The target is ubiquitin-related modifier 1 homolog, from flowering plants (Mesangiospermae). Its site combines a hydrophobic N-terminal helix with strands and loops that carry several charged side chains.

Target sequence: MLLFLLVSKLCRFSDMKLTVEFGGGLELLCNSVKIHNVNVELQSGAEKLTMKDLLSWIRTNLIKERPEMFMKGDTVRPGVLALVNDCDWELSGQLDTTLEEKDVVVFISTLHGG

The binder is an antibody Fv, which starts as: VH: EVQLVQSGAEVKKPGSSVKVSCKASGGSFRNYYISWVRQAPGQGLEWMGVILPILGLTDYAQKFQGRVTITADESTSTAYMELSSLRSEDTAVYYCARAPLPEGPGPFDYWGQGTLVTVSS VL: NFMLTQPHSVSESPGKTVTISCTRSSGSIFFDPAQWYQQRPGSAPTTVIYRDDKRPSGVPDRFSGSIDSSSNSASLTISGLKTEDEADYYCQSVSYSLATIVFGGGTKLTVL

Predicted structure:
């Protein structure tokens, strides 16, 4: 049991597996697919993936149209909630939030009609 | 060249114990997981347990918990698997296999040649 | 615990492509790394795919691995089949939460 629990501290993978979910109409930007199991490659020399890195990856790999409805600059558009394992990312450092294997990241648009 | 060389075939009686060795050569030892996997005649592969020598940690498959003991000697780059209370169903080829520390315990990169253990009365 | 189910046997002609499936009974195969091993008669297994889709040095690029989250399965695809590919093939999955390593039942590949 303990040996398997320590794997994340001992492994140095070049990628990270996460779940990305969209809600509040954001899924329409991704061919109406709400839940994505994604394999995100770490940048050369990086030990951890941050929310900033994930947003960049999502923009390039998942967003099929109208990226301005999801992002503004390097962050989410005002009115989009970002949750990491059901916790608002503001509690963990927003763009600097570090991600771990199997994390569930949820983006929800709170602006109705839009 | 990395090699895992196992001890020779053994014939054992029911109720006894067997201890199989696995000596690593041509590479590092302590920074690798060493797993033991057995294969009964005409059957598939069955994982028994693992050791990580650098930390001295082991984990065992539930089926073998209480009967199997896996140890390592870093000074000789050798891992051991001891299986007690042998039954005829334990007749199998026993393999050691290693996995690199960065990859975790499952991705084996090298296998030993296998050790046939025959349990008969 | 969980099981990995493989077809008992598959066959195909030289030069063709075969795909061997490996379906995990519970828990997500996507999040647990999957491996593929080749075993020729009388020999120890050797690794042909690790961590879902990666090839060890020396394994030809005609061997490829993939994961399908929707069917909860791993696949080994061998293109340009050669007679030396005739062997037993085992998938393996590692469950970190259950602290276990599980093998599939094996698939006998015949190259006719």

Residues are numbered sequentially along each chain. All structures, and every rise or fall in affinity, are computed predictions that no experiment has checked.

## Mutant 1

Q: What does light-chain Val94Leu, in CDR-L3, do to the starting design?

A: Predicted affinity is about the same, so valine stays. Both side chains rest against target Phe4. Nearby contacts shift, with light-chain Tyr96 reaching target Phe4 and Ser8, but bring no net benefit.

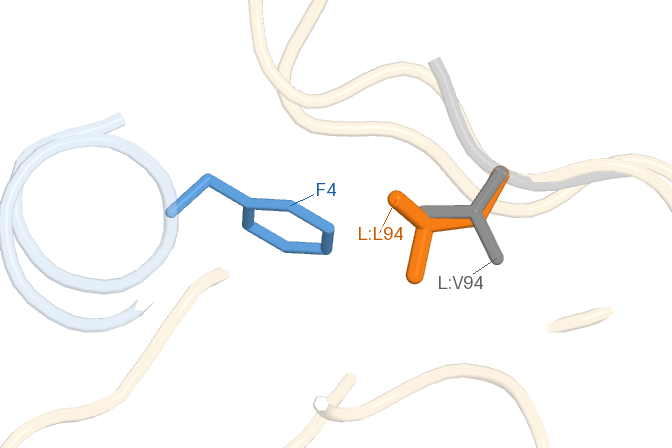
Light-chain Val94Leu beside target Phe4, with the old side chain gray, the new one orange and the target blue. Only one of the repeated predictions is pictured each time, with dashes for its possible hydrogen bonds; the text counts only contacts that most of the models share.

## Mutant 2

Q: How does heavy-chain Leu101Ile, in CDR-H3, fare?

A: Predicted affinity is higher, making this the best design so far. Both isomers meet target Leu10, while heavy-chain Pro105 loses target Leu3 and light-chain Val94 eases away from target Phe4. Isoleucine's branching near the backbone may suit the loop, but the contacts do not explain the gain.

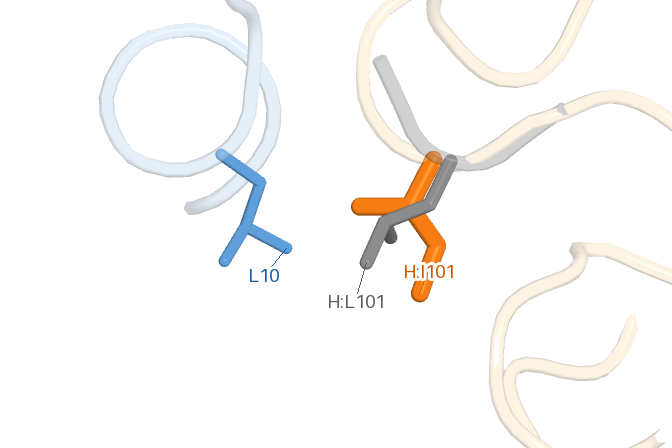
Heavy-chain Leu101Ile with target Leu10.

## Mutant 3

Q: With Leu101Ile carried forward, what comes of heavy-chain Pro105Ile in the same loop?

A: Predicted affinity hardly moves, and proline is kept. Proline contacts target Phe4 and Val7, and isoleucine adds Leu3. More hydrophobic contact with the helix is apparently not enough by itself.

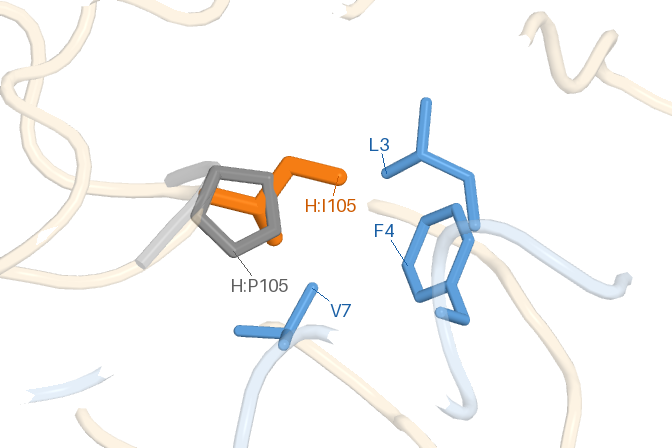
Heavy-chain Pro105Ile with target Leu3, Phe4 and Val7.

## Mutant 4

Q: What is the effect of heavy-chain Asp59Leu, in CDR-H2?

A: The mutation leaves predicted affinity about level and is set aside. Aspartate hydrogen-bonds to the backbone of target Met1, Leu3 and Phe4, as suits an acid at the start of a helix. Leucine only lies against Phe4, so those bonds may offer little net advantage over bonds to water.

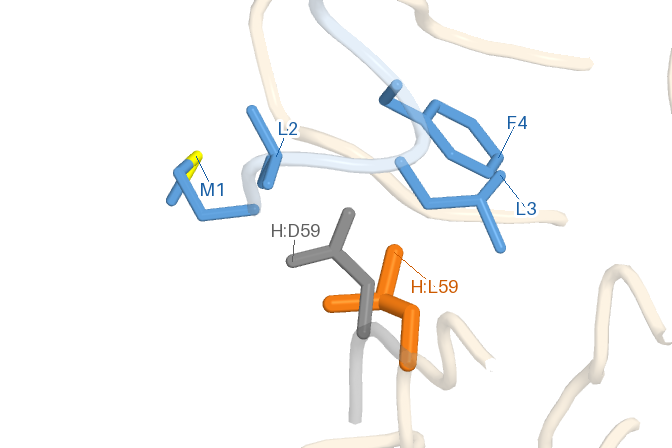
Heavy-chain Asp59Leu with target Met1, Leu2, Leu3 and Phe4.

## Mutant 5

Q: How does heavy-chain Tyr33His, in CDR-H1, compare with the best design so far?

A: The two have similar predicted affinity, so histidine is not adopted. Tyrosine sits against target Leu3, which the smaller ring only grazes. That contact seems to contribute little.

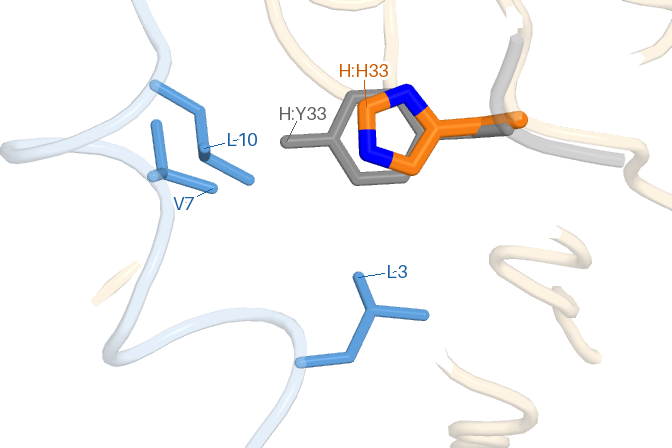
Heavy-chain Tyr33His with target Leu3, Val7 and Leu10.

## Mutant 6

Q: What happens when heavy-chain Ile51Arg puts a charge in CDR-H2?

A: Predicted affinity is essentially unchanged, and isoleucine stays. Either residue only brushes target Leu3, so the charge probably lies outside the main contact surface.

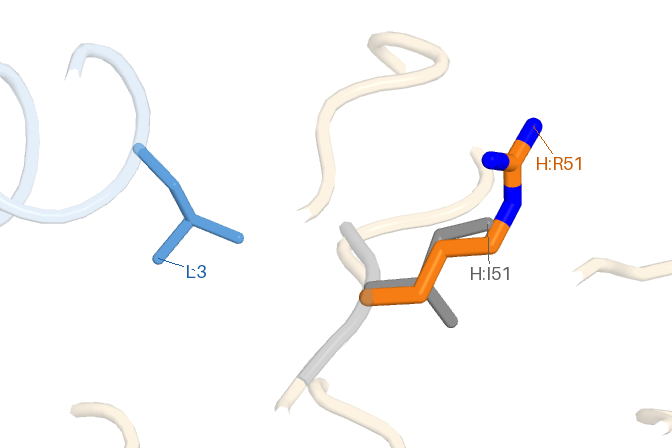
Heavy-chain Ile51Arg with target Leu3.

## Mutant 7

Q: Light-chain Phe30Tyr adds a hydroxyl in CDR-L1. What follows?

A: Predicted affinity is far lower, and the mutation is dropped. Phenylalanine fits against target Lys17, Asn37 and Val38, and its backbone hydrogen-bonds to Lys17. The mutant cannot be placed reliably on the target, so crowding by the hydroxyl is only a possible cause.

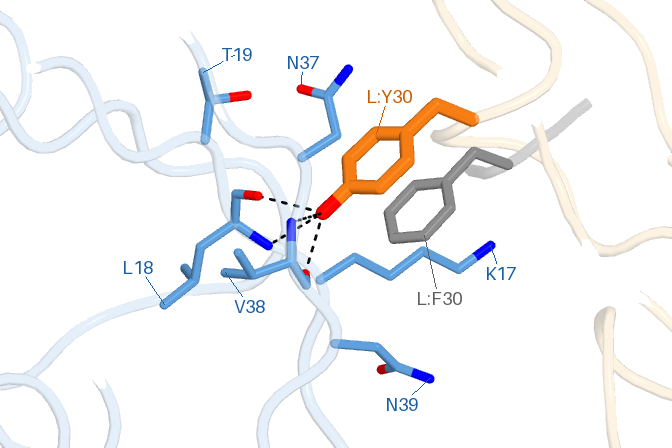
Light-chain Phe30Tyr with target residues including Lys17, Asn37 and Val38.

## Mutant 8

Q: Where does heavy-chain Leu57Ile, in CDR-H2, leave the design?

A: It stands at about the same predicted affinity, and leucine remains. Both isomers cover target Leu2 and Leu3, suggesting that this greasy patch accepts either shape.

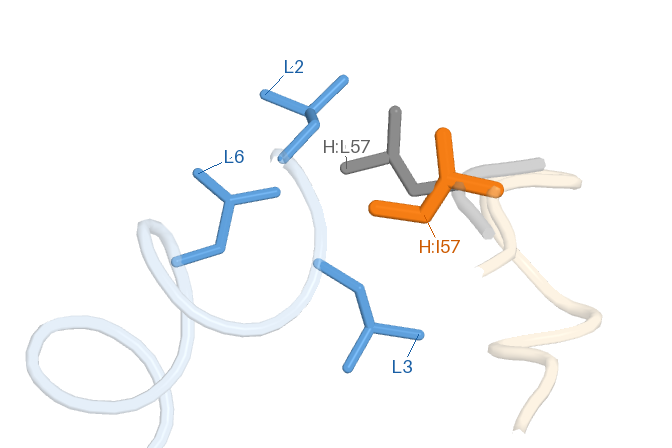
Heavy-chain Leu57Ile with target Leu2, Leu3 and Leu6.

## Mutant 9

Q: What does heavy-chain Pro102Tyr do in CDR-H3?

A: It gives much lower predicted affinity, so proline is retained. Proline touches target Arg12, and their backbones share a hydrogen bond. No dependable arrangement emerges for tyrosine. Proline's rigid ring may hold the loop in position, or tyrosine may be too bulky.

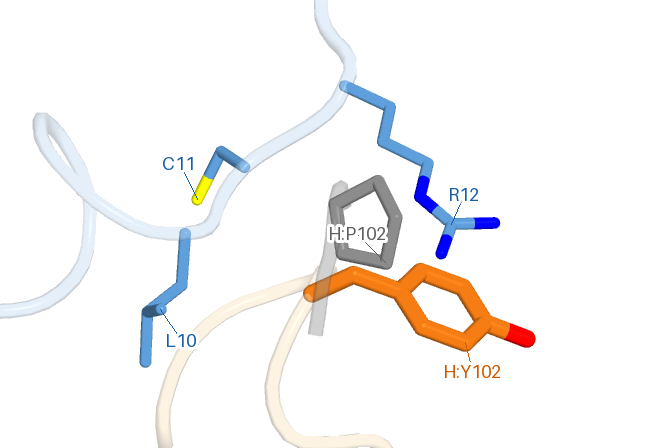
Heavy-chain Pro102Tyr with target Leu10, Cys11 and Arg12.

## Mutant 10

Q: How does the design respond to light-chain Val94Ala, in CDR-L3?

A: Predicted affinity is far lower, and valine stays. Valine only skims target Phe4 in the best design so far, and the mutant's placement is uncertain, so contacts explain little. Since leucine is tolerated here, the loop may need hydrophobic bulk for support.

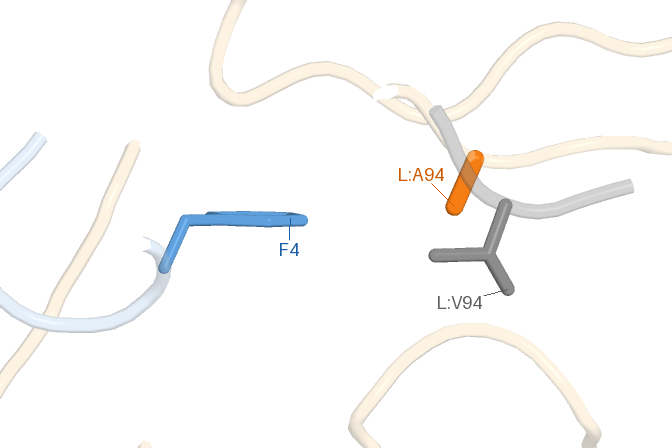
Light-chain Val94Ala with target Phe4.

## Mutant 11

Q: Heavy-chain Asp59Glu lengthens an acidic side chain in CDR-H2. What is the result?

A: There is no clear change in predicted affinity, and aspartate is kept. Glutamate loses the hydrogen bonds to the target backbone and the contact with target Met1, but still meets Phe4. As with leucine, those bonds appear dispensable.

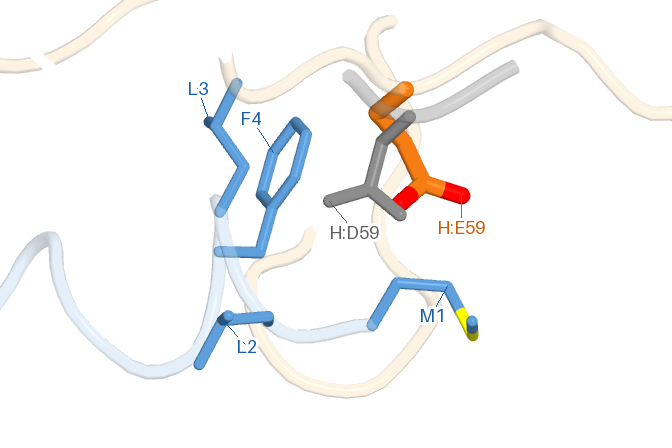
Heavy-chain Asp59Glu with target Met1, Leu2, Leu3 and Phe4.

## Mutant 12

Q: What comes of light-chain Ser95Arg, in CDR-L3?

A: This mutant has lower predicted affinity and is discarded. Serine makes marginal contact with target Phe4, while arginine finds no lasting partner on the target. The long, charged side chain may disturb the loop, though the contacts do not show this.

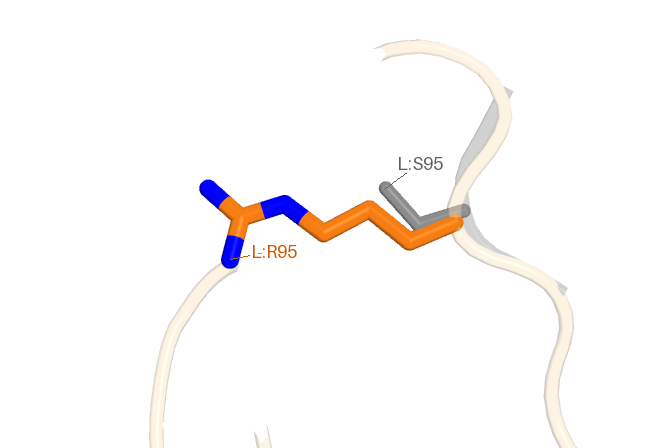
Light-chain Ser95Arg, with no target residue near enough to draw.

## Mutant 13

Q: How does light-chain Pro33Gly, in CDR-L1, turn out?

A: Predicted affinity is higher, and the mutation joins heavy-chain Leu101Ile in the best design so far. Proline has no consistent target contact, and glycine just grazes target Lys17. Light-chain Val94 and Tyr96 now settle against target Phe4, whose backbone loses its hydrogen bond to heavy-chain Asp59. The benefit is probably indirect, with a more flexible loop letting its neighbours adjust.

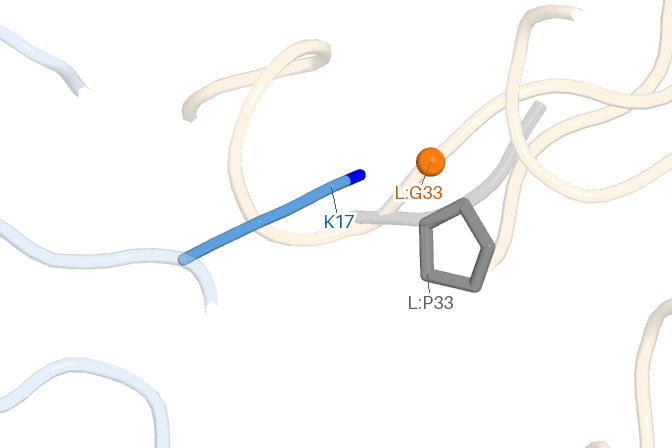
Light-chain Pro33Gly with target Lys17.

## Mutant 14

Q: On that background, what does heavy-chain Tyr33Val do in CDR-H1?

A: Valine gives higher predicted affinity and is carried forward. Tyrosine leans on target Leu3, whereas valine scarcely reaches Leu3 and Val7. Light-chain Tyr96 trades target Val7 for Ser8, and heavy-chain Pro105 also leaves Val7. A compact, nonpolar residue may let the helix seat better than a ring does, although histidine's neutral result comes from an earlier background.

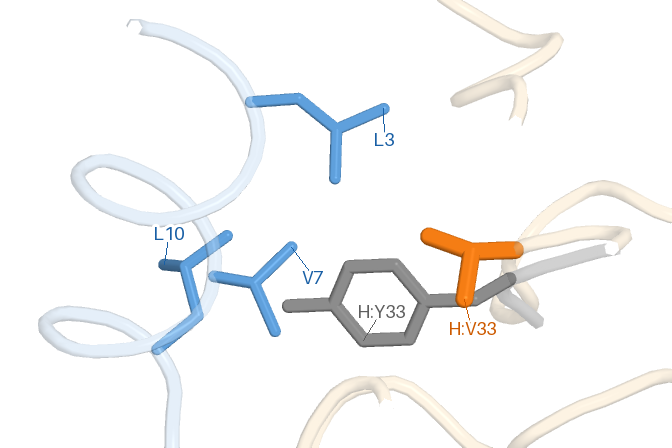
Heavy-chain Tyr33Val with target Leu3, Val7 and Leu10.

## Mutant 15

Q: What is the outcome of light-chain Ser97Phe, in CDR-L3?

A: Predicted affinity holds roughly steady, so serine remains. Both residues make only glancing contact with target Met1, and the ring apparently finds little surface to bury.

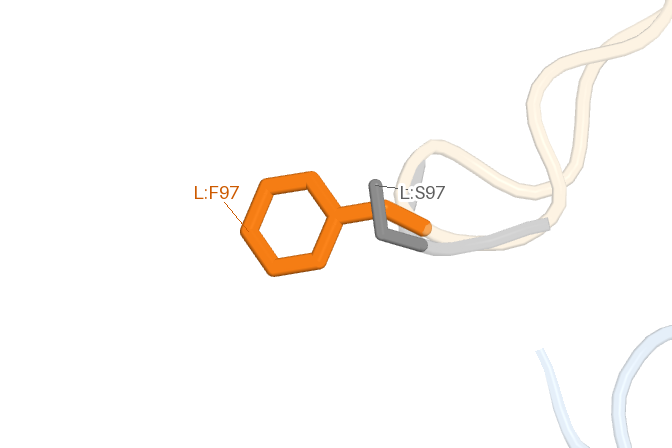
Light-chain Ser97Phe, with no target residue near enough to draw.

## Mutant 16

Q: What happens with light-chain Asp52Asn, in CDR-L2?

A: Predicted affinity is much lower, and aspartate stays. Its salt bridge to target Lys17 gives way to a faint contact. Light-chain Arg51 also loses its salt bridge to target Glu101, and light-chain Phe30 its contact with target Asn39. Because asparagine is similar in size, the missing charge is the likely cause.

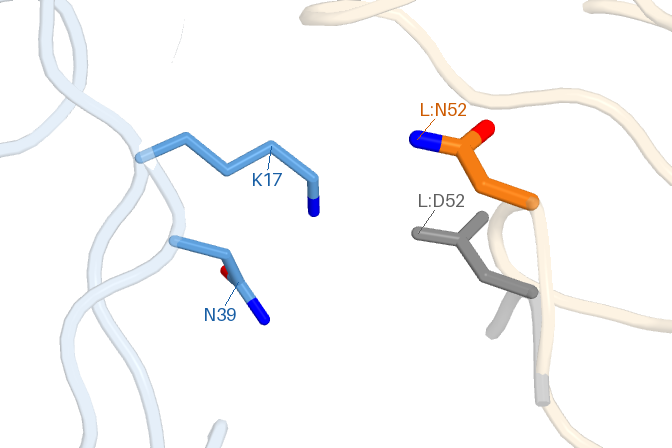
Light-chain Asp52Asn with target Lys17 and Asn39.

## The resulting design

The best design overall combines heavy-chain Tyr33Val/Leu101Ile with light-chain Pro33Gly. Its predicted affinity is far higher than that of the starting design, and its interface is modelled with confidence.

Final sequence: VH: EVQLVQSGAEVKKPGSSVKVSCKASGGSFRNYVISWVRQAPGQGLEWMGVILPILGLTDYAQKFQGRVTITADESTSTAYMELSSLRSEDTAVYYCARAPIPEGPGPFDYWGQGTLVTVSS VL: NFMLTQPHSVSESPGKTVTISCTRSSGSIFFDGAQWYQQRPGSAPTTVIYRDDKRPSGVPDRFSGSIDSSSNSASLTISGLKTEDEADYYCQSVSYSLATIVFGGGTKLTVL

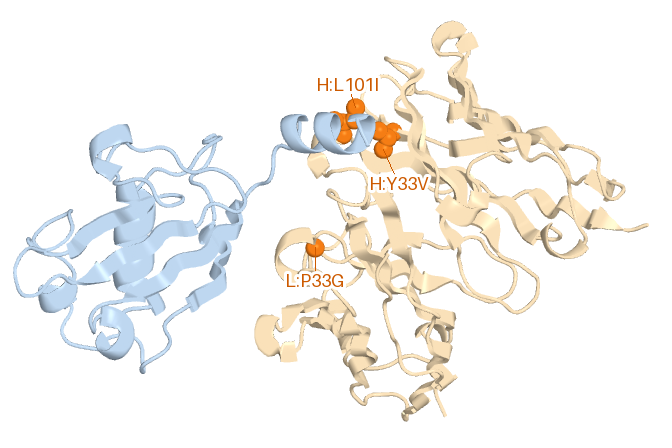
The final complex, with the target pale blue, the binder pale orange and side chains that differ from the start as orange spheres.

## What the target wants

Along the target helix, the predictions favor hydrophobic cover. Heavy-chain Val50, Leu52 and Leu57 meet target Leu3, while heavy-chain Trp47 and Pro105 join light-chain Val94, Tyr96, Ala99 and Ile101 around target Phe4. On the heavy chain, they prefer a small valine at position 33, isoleucine at 101 against target Leu10, and proline at 102 beside target Arg12. Heavy-chain position 59 tolerates either an acid or leucine.

Across the target's strands and loops, the predictions favor aromatic rings and complementary charges. Light-chain Phe30 and Phe31 lie against target Lys17 and Asn37, with glycine preferred to proline at light-chain position 33. Light-chain Asp52 pairs with target Lys17. Salt bridges from light-chain Asp32, Arg51 and Lys54 reach target Lys102, Glu101 and Asp15 respectively, though no mutant tests them directly.

The predictions argue against neutralizing light-chain Asp52, adding a hydroxyl to light-chain Phe30, shrinking light-chain Val94, placing arginine at light-chain position 95, or exchanging heavy-chain Pro102 for tyrosine.